# Side-chain swaps in a nanobody against a Desulfobulbales response regulator

The target is a response regulator from Desulfobulbales, possibly just one domain of the protein. The site spans helices and adjoining loops, mixing hydrophobic side chains, lysines and exposed backbone.

Target sequence: MLAPPPVPFDSETKKTVLTGNEKILVVDDEENLVFMYKEILEELGYTVVSTTSSKAGLDAFRASPEKYDVIITDQTMPHLTGEELAIEMLKIRPEIPIILCTGYSSMLSEKKAQGIGIRKFIMKPVTREKIAIAVREVLDQ

Starting nanobody, numbered sequentially rather than by an antibody scheme: EVQLVESGGGLVQAGGSLRLSCVASGITLSDYPTAWYRQPPGNERDWVATIIPDYPLYADSVKGRFTVSRDNAKNTLYLQMNSLEPEDTATYYCWDYYANIWGQGTLVTVSS

Here is the predicted structure of the unmutated complex.
Amino acid sequence: MLAPPPVPFDSETKKTVLTGNEKILVVDDEENLVFMYKEILEELGYTVVSTTSSKAGLDAFRASPEKYDVIITDQTMPHLTGEELAIEMLKIRPEIPIILCTGYSSMLSEKKAQGIGIRKFIMKPVTREKIAIAVREVLDQ
Amino acid sequence: EVQLVESGGGLVQAGGSLRLSCVASGITLSDYPTAWYRQPPGNERDWVATIIPDYPLYADSVKGRFTVSRDNAKNTLYLQMNSLEPEDTATYYCWDYYANIWGQGTLVTVSS
């Protein structure tokens, strides 16, 4: 009786549900995607701060860099791309895990992302399973 | 012209050490990530280490054995490679984010 109960599984499909309680900043200029990511991540137990502005995302991080455990950003955004945003955040907290979500039309390769310091790459479309796995991978390692 | 030139490669026995240098000209290595990559024979180019600007990051396969550093006065990126293994055999390339350029590479061969 000392261990917490396991996370419940969906009885119709056997899935491993990867959950957590960490703080996540989500940046994506598409309002519908930001809403969807926030809902998924909150359902998985995370505290989520989200914004549709790359500049607002950077300002939020600069104001409280230690507040967040993971950054999730889209690549193609006005003003700062996801890679540009990542570079600015890494200058402040080089150890912060950054997960980049990108589509096929993006010019950012996985190898370039590694050279910048981005820890994980998710190819769109972003599913619940992909985002849940990616978050645990960067936080647990 | 903007240029990165790697040097310091060679043949070394397993367990040995090498220090690679990457000298930049035409740009100043200051605020943007710079990185080492390697291309083993017959394989794709893989990430090795990045420095941002003073904070190092490493691929898991080289952690604890390799050290990336930078000397801003010499405009030079370094890779100190210790406890070398045959699997470290590759052509090593320097990369600069800002200019999006690569050097020509320096060959490292680790004999068993």

All structures and outcomes here are computed predictions, unverified by measurement.

Initially, the binder's CDR1 and CDR3 loops meet target I87 and I116, CDR2 reaches target P94, E95 and G115, and the framework lies against target K111 and Q114. Each step is compared with the current lead, the best design so far.

## Step 1: D31W+Y55I

Does D31W+Y55I strengthen predicted binding to the target?

Result: No, predicted binding gets far weaker. Beforehand, binder D31 in CDR1 grazes target K91, and Y55 in CDR2 rests on the target's P94 and E95. The variant cannot be placed reliably, so its contacts are unknown, and neither swap can be blamed alone.

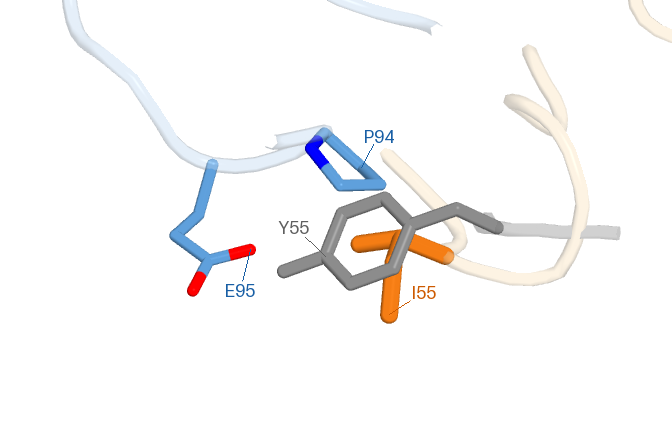
Binder Y55I beside target P94 and E95, with the old side chain gray, the new one orange and target residues blue. In every panel, a dashed line is a polar contact in that particular model; the text goes by what most predictions agree on, which may be fewer bonds.

## Step 2: I52T+Y97Q

What does I52T+Y97Q do to predicted affinity?

Result: It lowers it sharply. In the current lead, binder I52 in CDR2 touches target L90, while Y97 in CDR3 covers target I87 and I116. Polar replacements may suit these hydrophobic partners poorly, but there is no dependable pose to check.

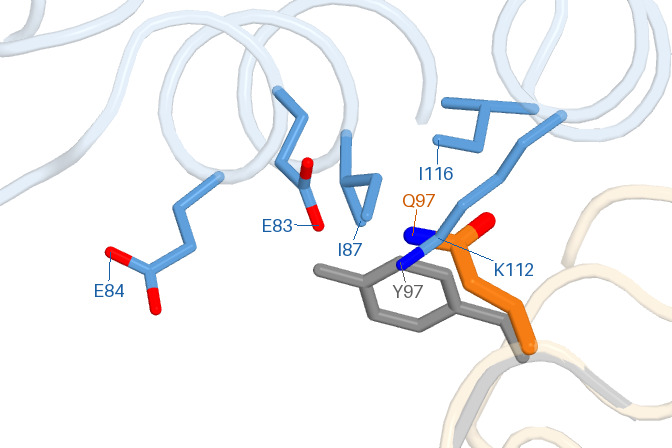
Binder Y97Q, overlaid on the earlier pose, near target I87, K112 and I116.

## Step 3: W95D

Does W95D improve modelled binding?

Result: No, it makes modelled binding worse. Binder W95 in CDR3 lies across target K112, G115 and I116. Aspartate keeps only K112, through a salt bridge, while binder A35 picks up target G115. The charge pair apparently cannot replace a broad aromatic surface.

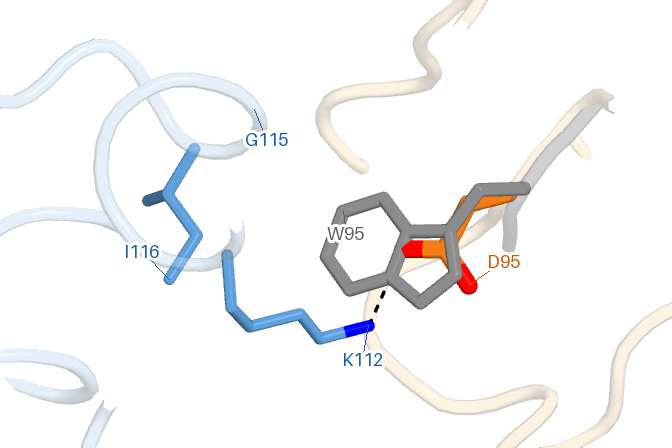
Binder W95D with target K112, G115 and I116.

## Step 4: Y55R

Could Y55R boost affinity for the target?

Result: No, it is predicted to reduce binding greatly. Arginine stays against target P94 and hydrogen-bonds to the backbone of target I92, but loses target E95 despite their opposite charges. Binder Y37, R45 and L57 also lose contacts, suggesting a wider disturbance.

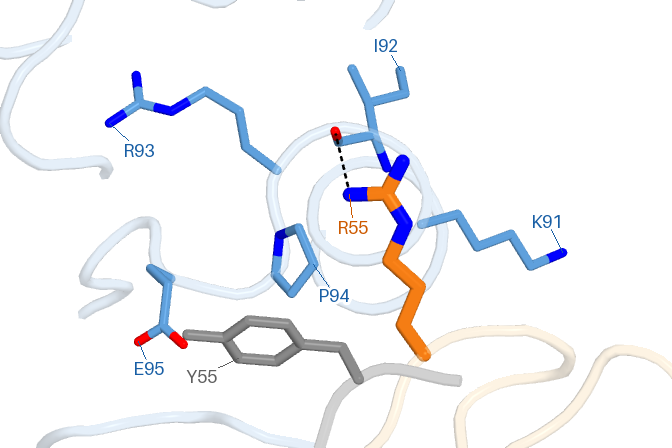
Binder Y55R beside target residues K91 through E95.

## Step 5: Y97L

For predicted binding, is Y97L an upgrade or a downgrade?

Result: A large predicted downgrade. Binder Y97 covers target I87 and I116, whereas the leucine variant has no trustworthy placement. Hydrophobic character alone seems insufficient, and the ring's shape or reach may matter.

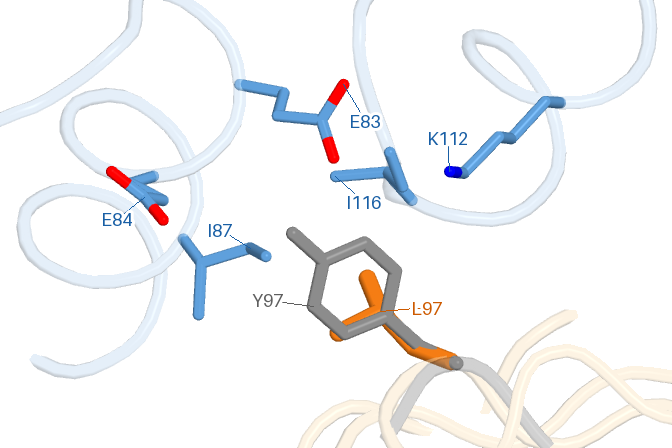
Binder Y97L, overlaid on the earlier pose, near target I87, K112 and I116.

## Step 6: T50S

Does T50S strengthen binding in the model?

Result: Yes, it strengthens predicted binding, and this variant replaces the starting design as the current lead. In CDR2, serine keeps threonine's hydrogen bond to the backbone of target G115 without pressing against that residue. Binder I52 shifts from target L90 to I116, and binder Y55 gains a hydrogen bond to target E95, although some framework contacts disappear. Removing the methyl group may let CDR2 settle more comfortably.

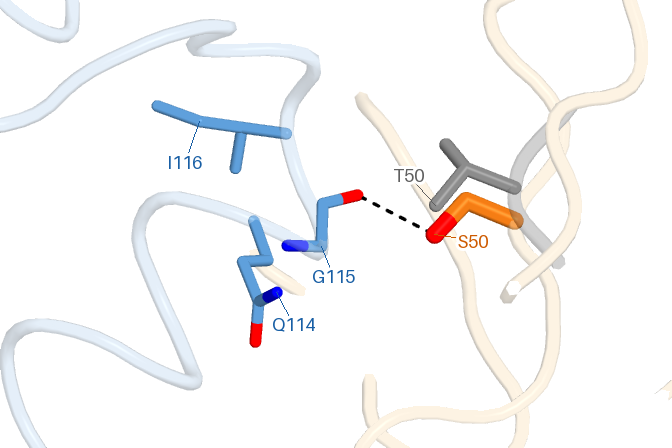
Binder T50S with target Q114, G115 and I116.

## Step 7: P33L

What happens to computed affinity with P33L?

Result: It falls steeply. At this CDR1 position, proline and leucine both touch target I87 and I116, so the contacts do not explain the loss. Proline's compact, rigid ring may help shape the loop.

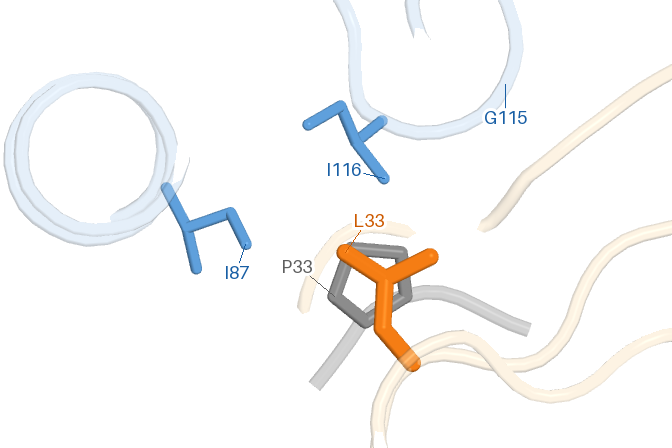
Binder P33L with target I87, G115 and I116.

## Step 8: Y55W

Does Y55W improve predicted binding?

Result: No, predicted binding worsens. Tryptophan retains target P94 but gives up both the packing and the hydrogen bond with target E95, while binder P53 gains contact with target K91. The larger ring may fit this target loop less well.

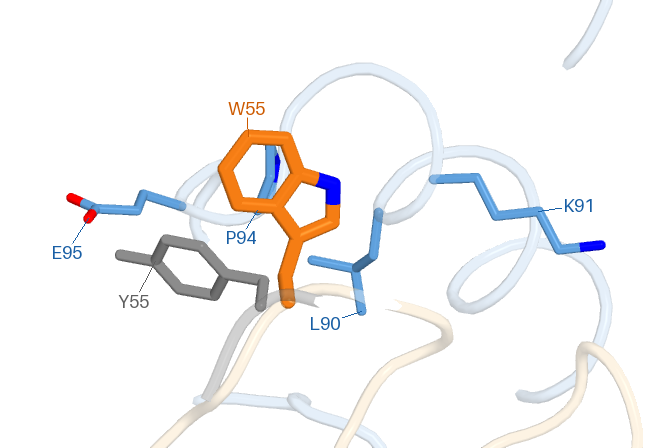
Binder Y55W with target L90, K91, P94 and E95.

## Step 9: W95F

Could W95F boost the binder's affinity?

Result: No, binding is expected to stay about level, and the swap is not kept. Phenylalanine holds target K112 but loses I116. Elsewhere, gains such as binder D46 against target K111 may offset losses such as binder Y97 leaving target I87. A smaller aromatic ring appears tolerable here.

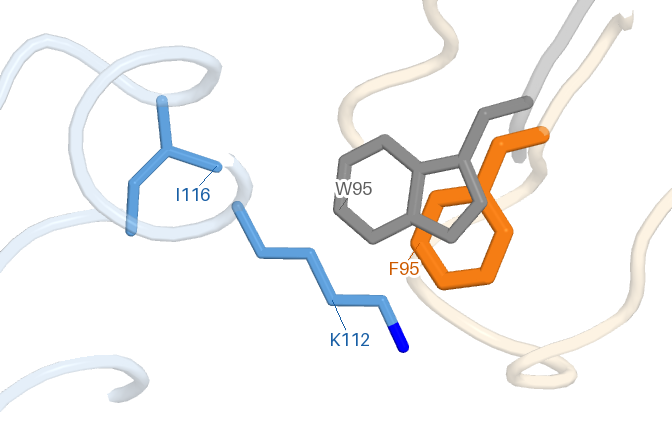
Binder W95F with target K112 and I116.

## Step 10: S50V

Is S50V an upgrade or a downgrade for modelled binding?

Result: A severe downgrade in the model. Valine touches target G115 but has no hydroxyl to bond with its backbone. Hydrogen bonds from binder Y55 to target E95 and binder N100 to target K112 also vanish. Together with T50S, this suggests that the position needs a small hydrogen-bonding side chain.

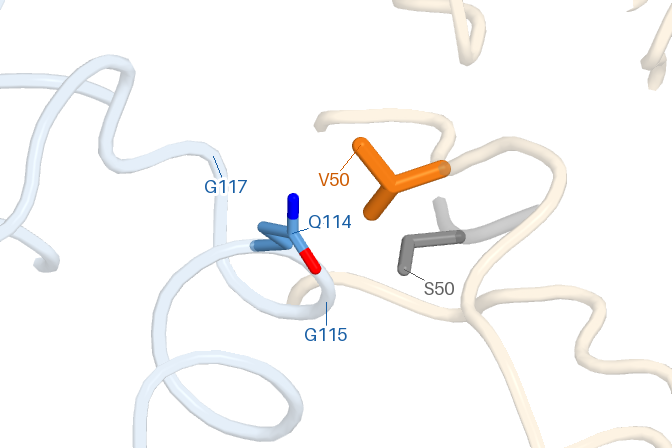
Binder S50V with target Q114, G115 and G117.

## Step 11: Y97L+N100D

Does Y97L+N100D strengthen predicted binding?

Result: No, predicted binding becomes much weaker. In CDR3, leucine still meets target I87 and I116, and aspartate turns a hydrogen bond with target K112 into a salt bridge. However, binder P33 loses its hold on those isoleucines. Step 5 makes Y97L a plausible cause, but the separate effect of N100D is unknown.

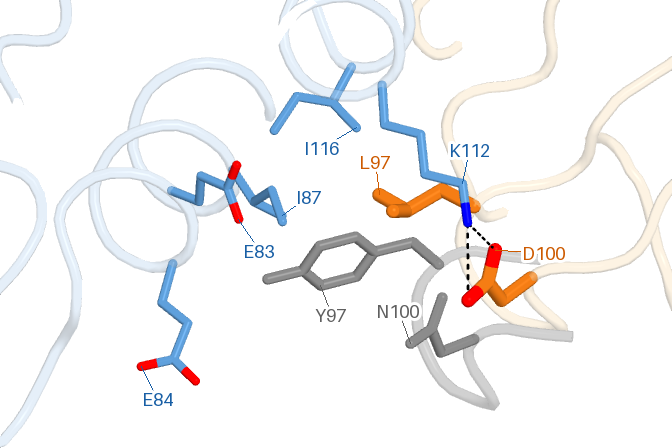
Binder Y97L+N100D near target I87, K112 and I116.

## Step 12: Y55L

How does Y55L change computed affinity?

Result: It lowers it. Leucine keeps target P94 but loses target E95, as arginine and tryptophan do. New contacts from binder Y37 and P53 apparently do not compensate.

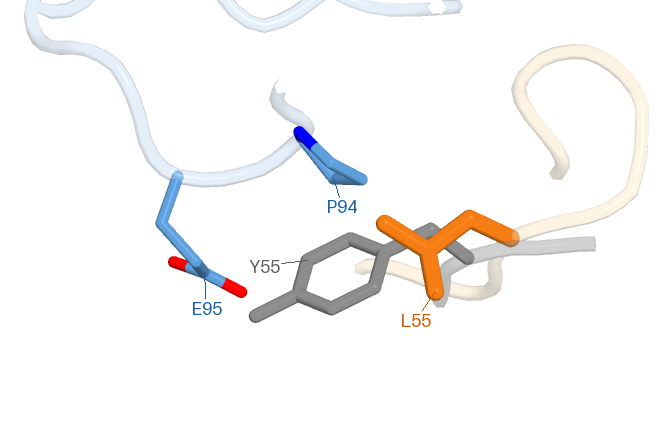
Binder Y55L with target P94 and E95.

## Step 13: Y55F

Does Y55F improve modelled binding?

Result: No, it is roughly neutral in the model, and the current lead keeps tyrosine. Phenylalanine loses the hydrogen bond to target E95 yet still lies against both P94 and E95. The ring's fit therefore seems more important than its hydroxyl.

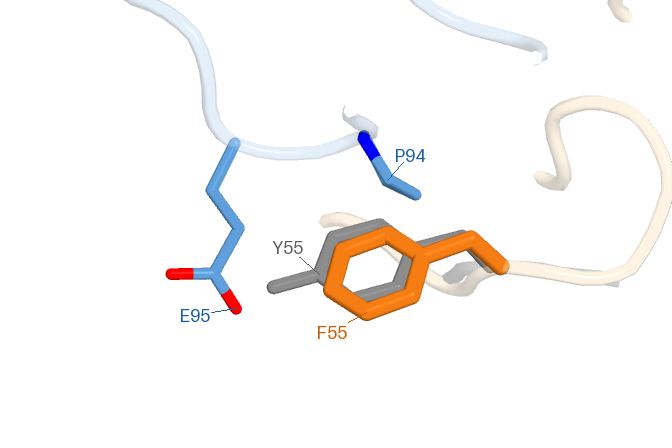
Binder Y55F with target P94 and E95.

## Step 14: L57Q+Y97F

Could L57Q+Y97F boost binding to the target?

Result: No, it is predicted to reduce binding. Binder L57 in CDR2 only brushes target G117, whereas glutamine hydrogen-bonds to the backbone of target P94. Binder F97 keeps target I87 and I116 and adds E83 and E84. These gains do not explain the decline. Covering acidic groups with a nonpolar ring might be costly, but neither swap is tested alone.

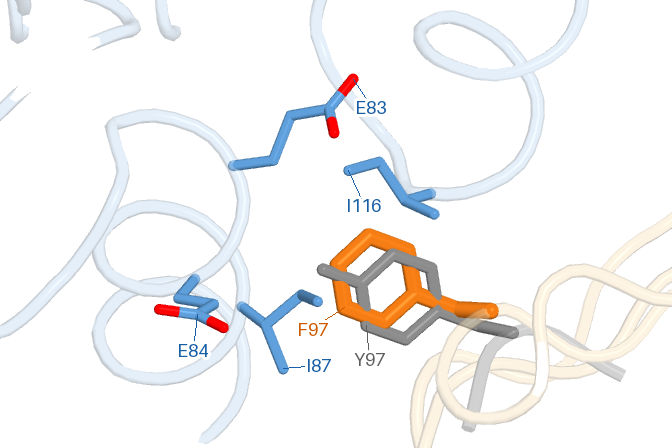
Binder Y97F with target E83, E84, I87 and I116.

## Step 15: P53L+W95Y

For predicted binding, is P53L+W95Y an upgrade or a downgrade?

Result: A predicted upgrade, and both swaps join T50S in the current lead. Binder P53 in CDR2 scarcely reaches target K91, while leucine rests against it. Binder Y95 gives up tryptophan's contact with target I116 but both touches and hydrogen-bonds to target K112. Lysine offers a hydrocarbon stem and a charged tip, which could suit these replacements, though the credit cannot be divided between them.

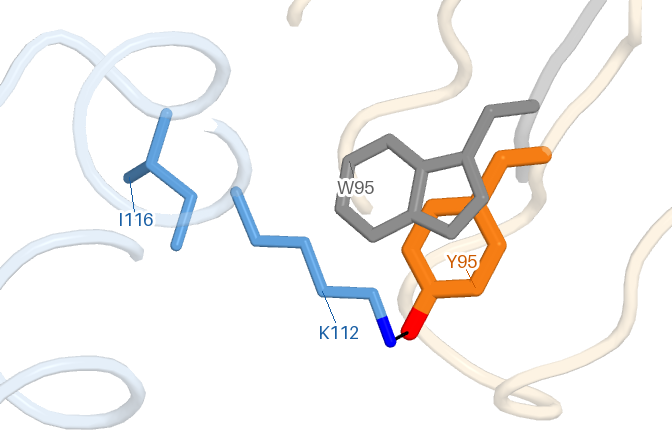
Binder W95Y with target K112 and I116.

## Step 16: P33R+Y55S

Does P33R+Y55S strengthen computed binding?

Result: No, computed binding gets far weaker, and the current lead stands. Binder P33 normally meets target I87 and I116, and binder Y55 meets target P94 and E95. Adding charge beside the isoleucines or removing the ring could each hurt, but the variant's pose is too uncertain to tell.

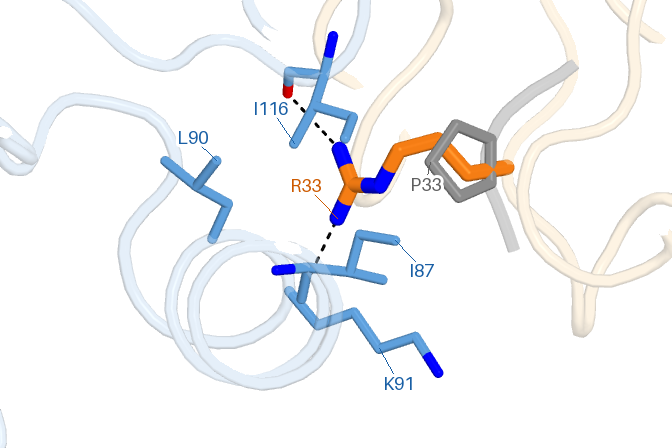
Binder P33R with target I87, L90, K91 and I116.

## The design with T50S+P53L+W95Y

The best design overall carries T50S+P53L+W95Y. It is predicted to bind far better than the starting nanobody, and its interface is modelled with confidence.

Final sequence: EVQLVESGGGLVQAGGSLRLSCVASGITLSDYPTAWYRQPPGNERDWVASIILDYPLYADSVKGRFTVSRDNAKNTLYLQMNSLEPEDTATYYCYDYYANIWGQGTLVTVSS

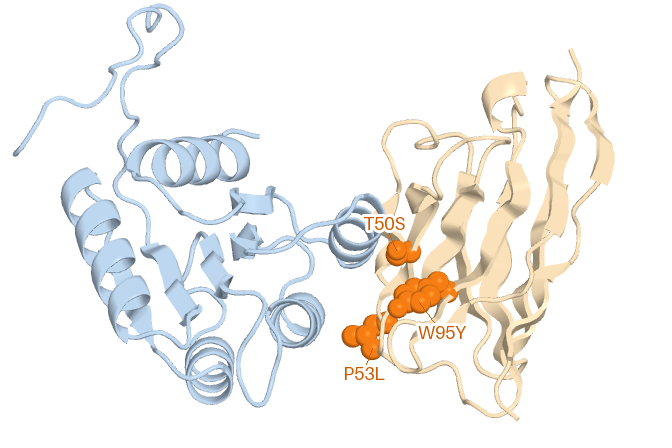
The whole final complex, with the target pale blue, the binder pale orange and the T50S+P53L+W95Y side chains as orange spheres.

## What this target wants from a binder

The predictions favor covering target I87 and I116 with rings, supplied here by binder Y32, P33 and Y97. At binder position 50, they prefer a small serine bonded to the backbone of target G115. At position 55, they favor tyrosine or phenylalanine spanning target P94 and E95.

Target lysines carry much of the remaining modelled interface. Binder position 95 does best with an aromatic side chain against target K112, and the preferred combination pairs tyrosine there with binder L53 against target K91. Framework Y37 and D46 engage target K111, although no swap tests them.

The predictions argue against leucine at binder positions 33 or 97, valine at 50, aspartate at 95, and replacements at 55 that abandon target E95. A new salt bridge or hydrogen bond does not by itself ensure better predicted binding, especially when a well-fitting ring is lost.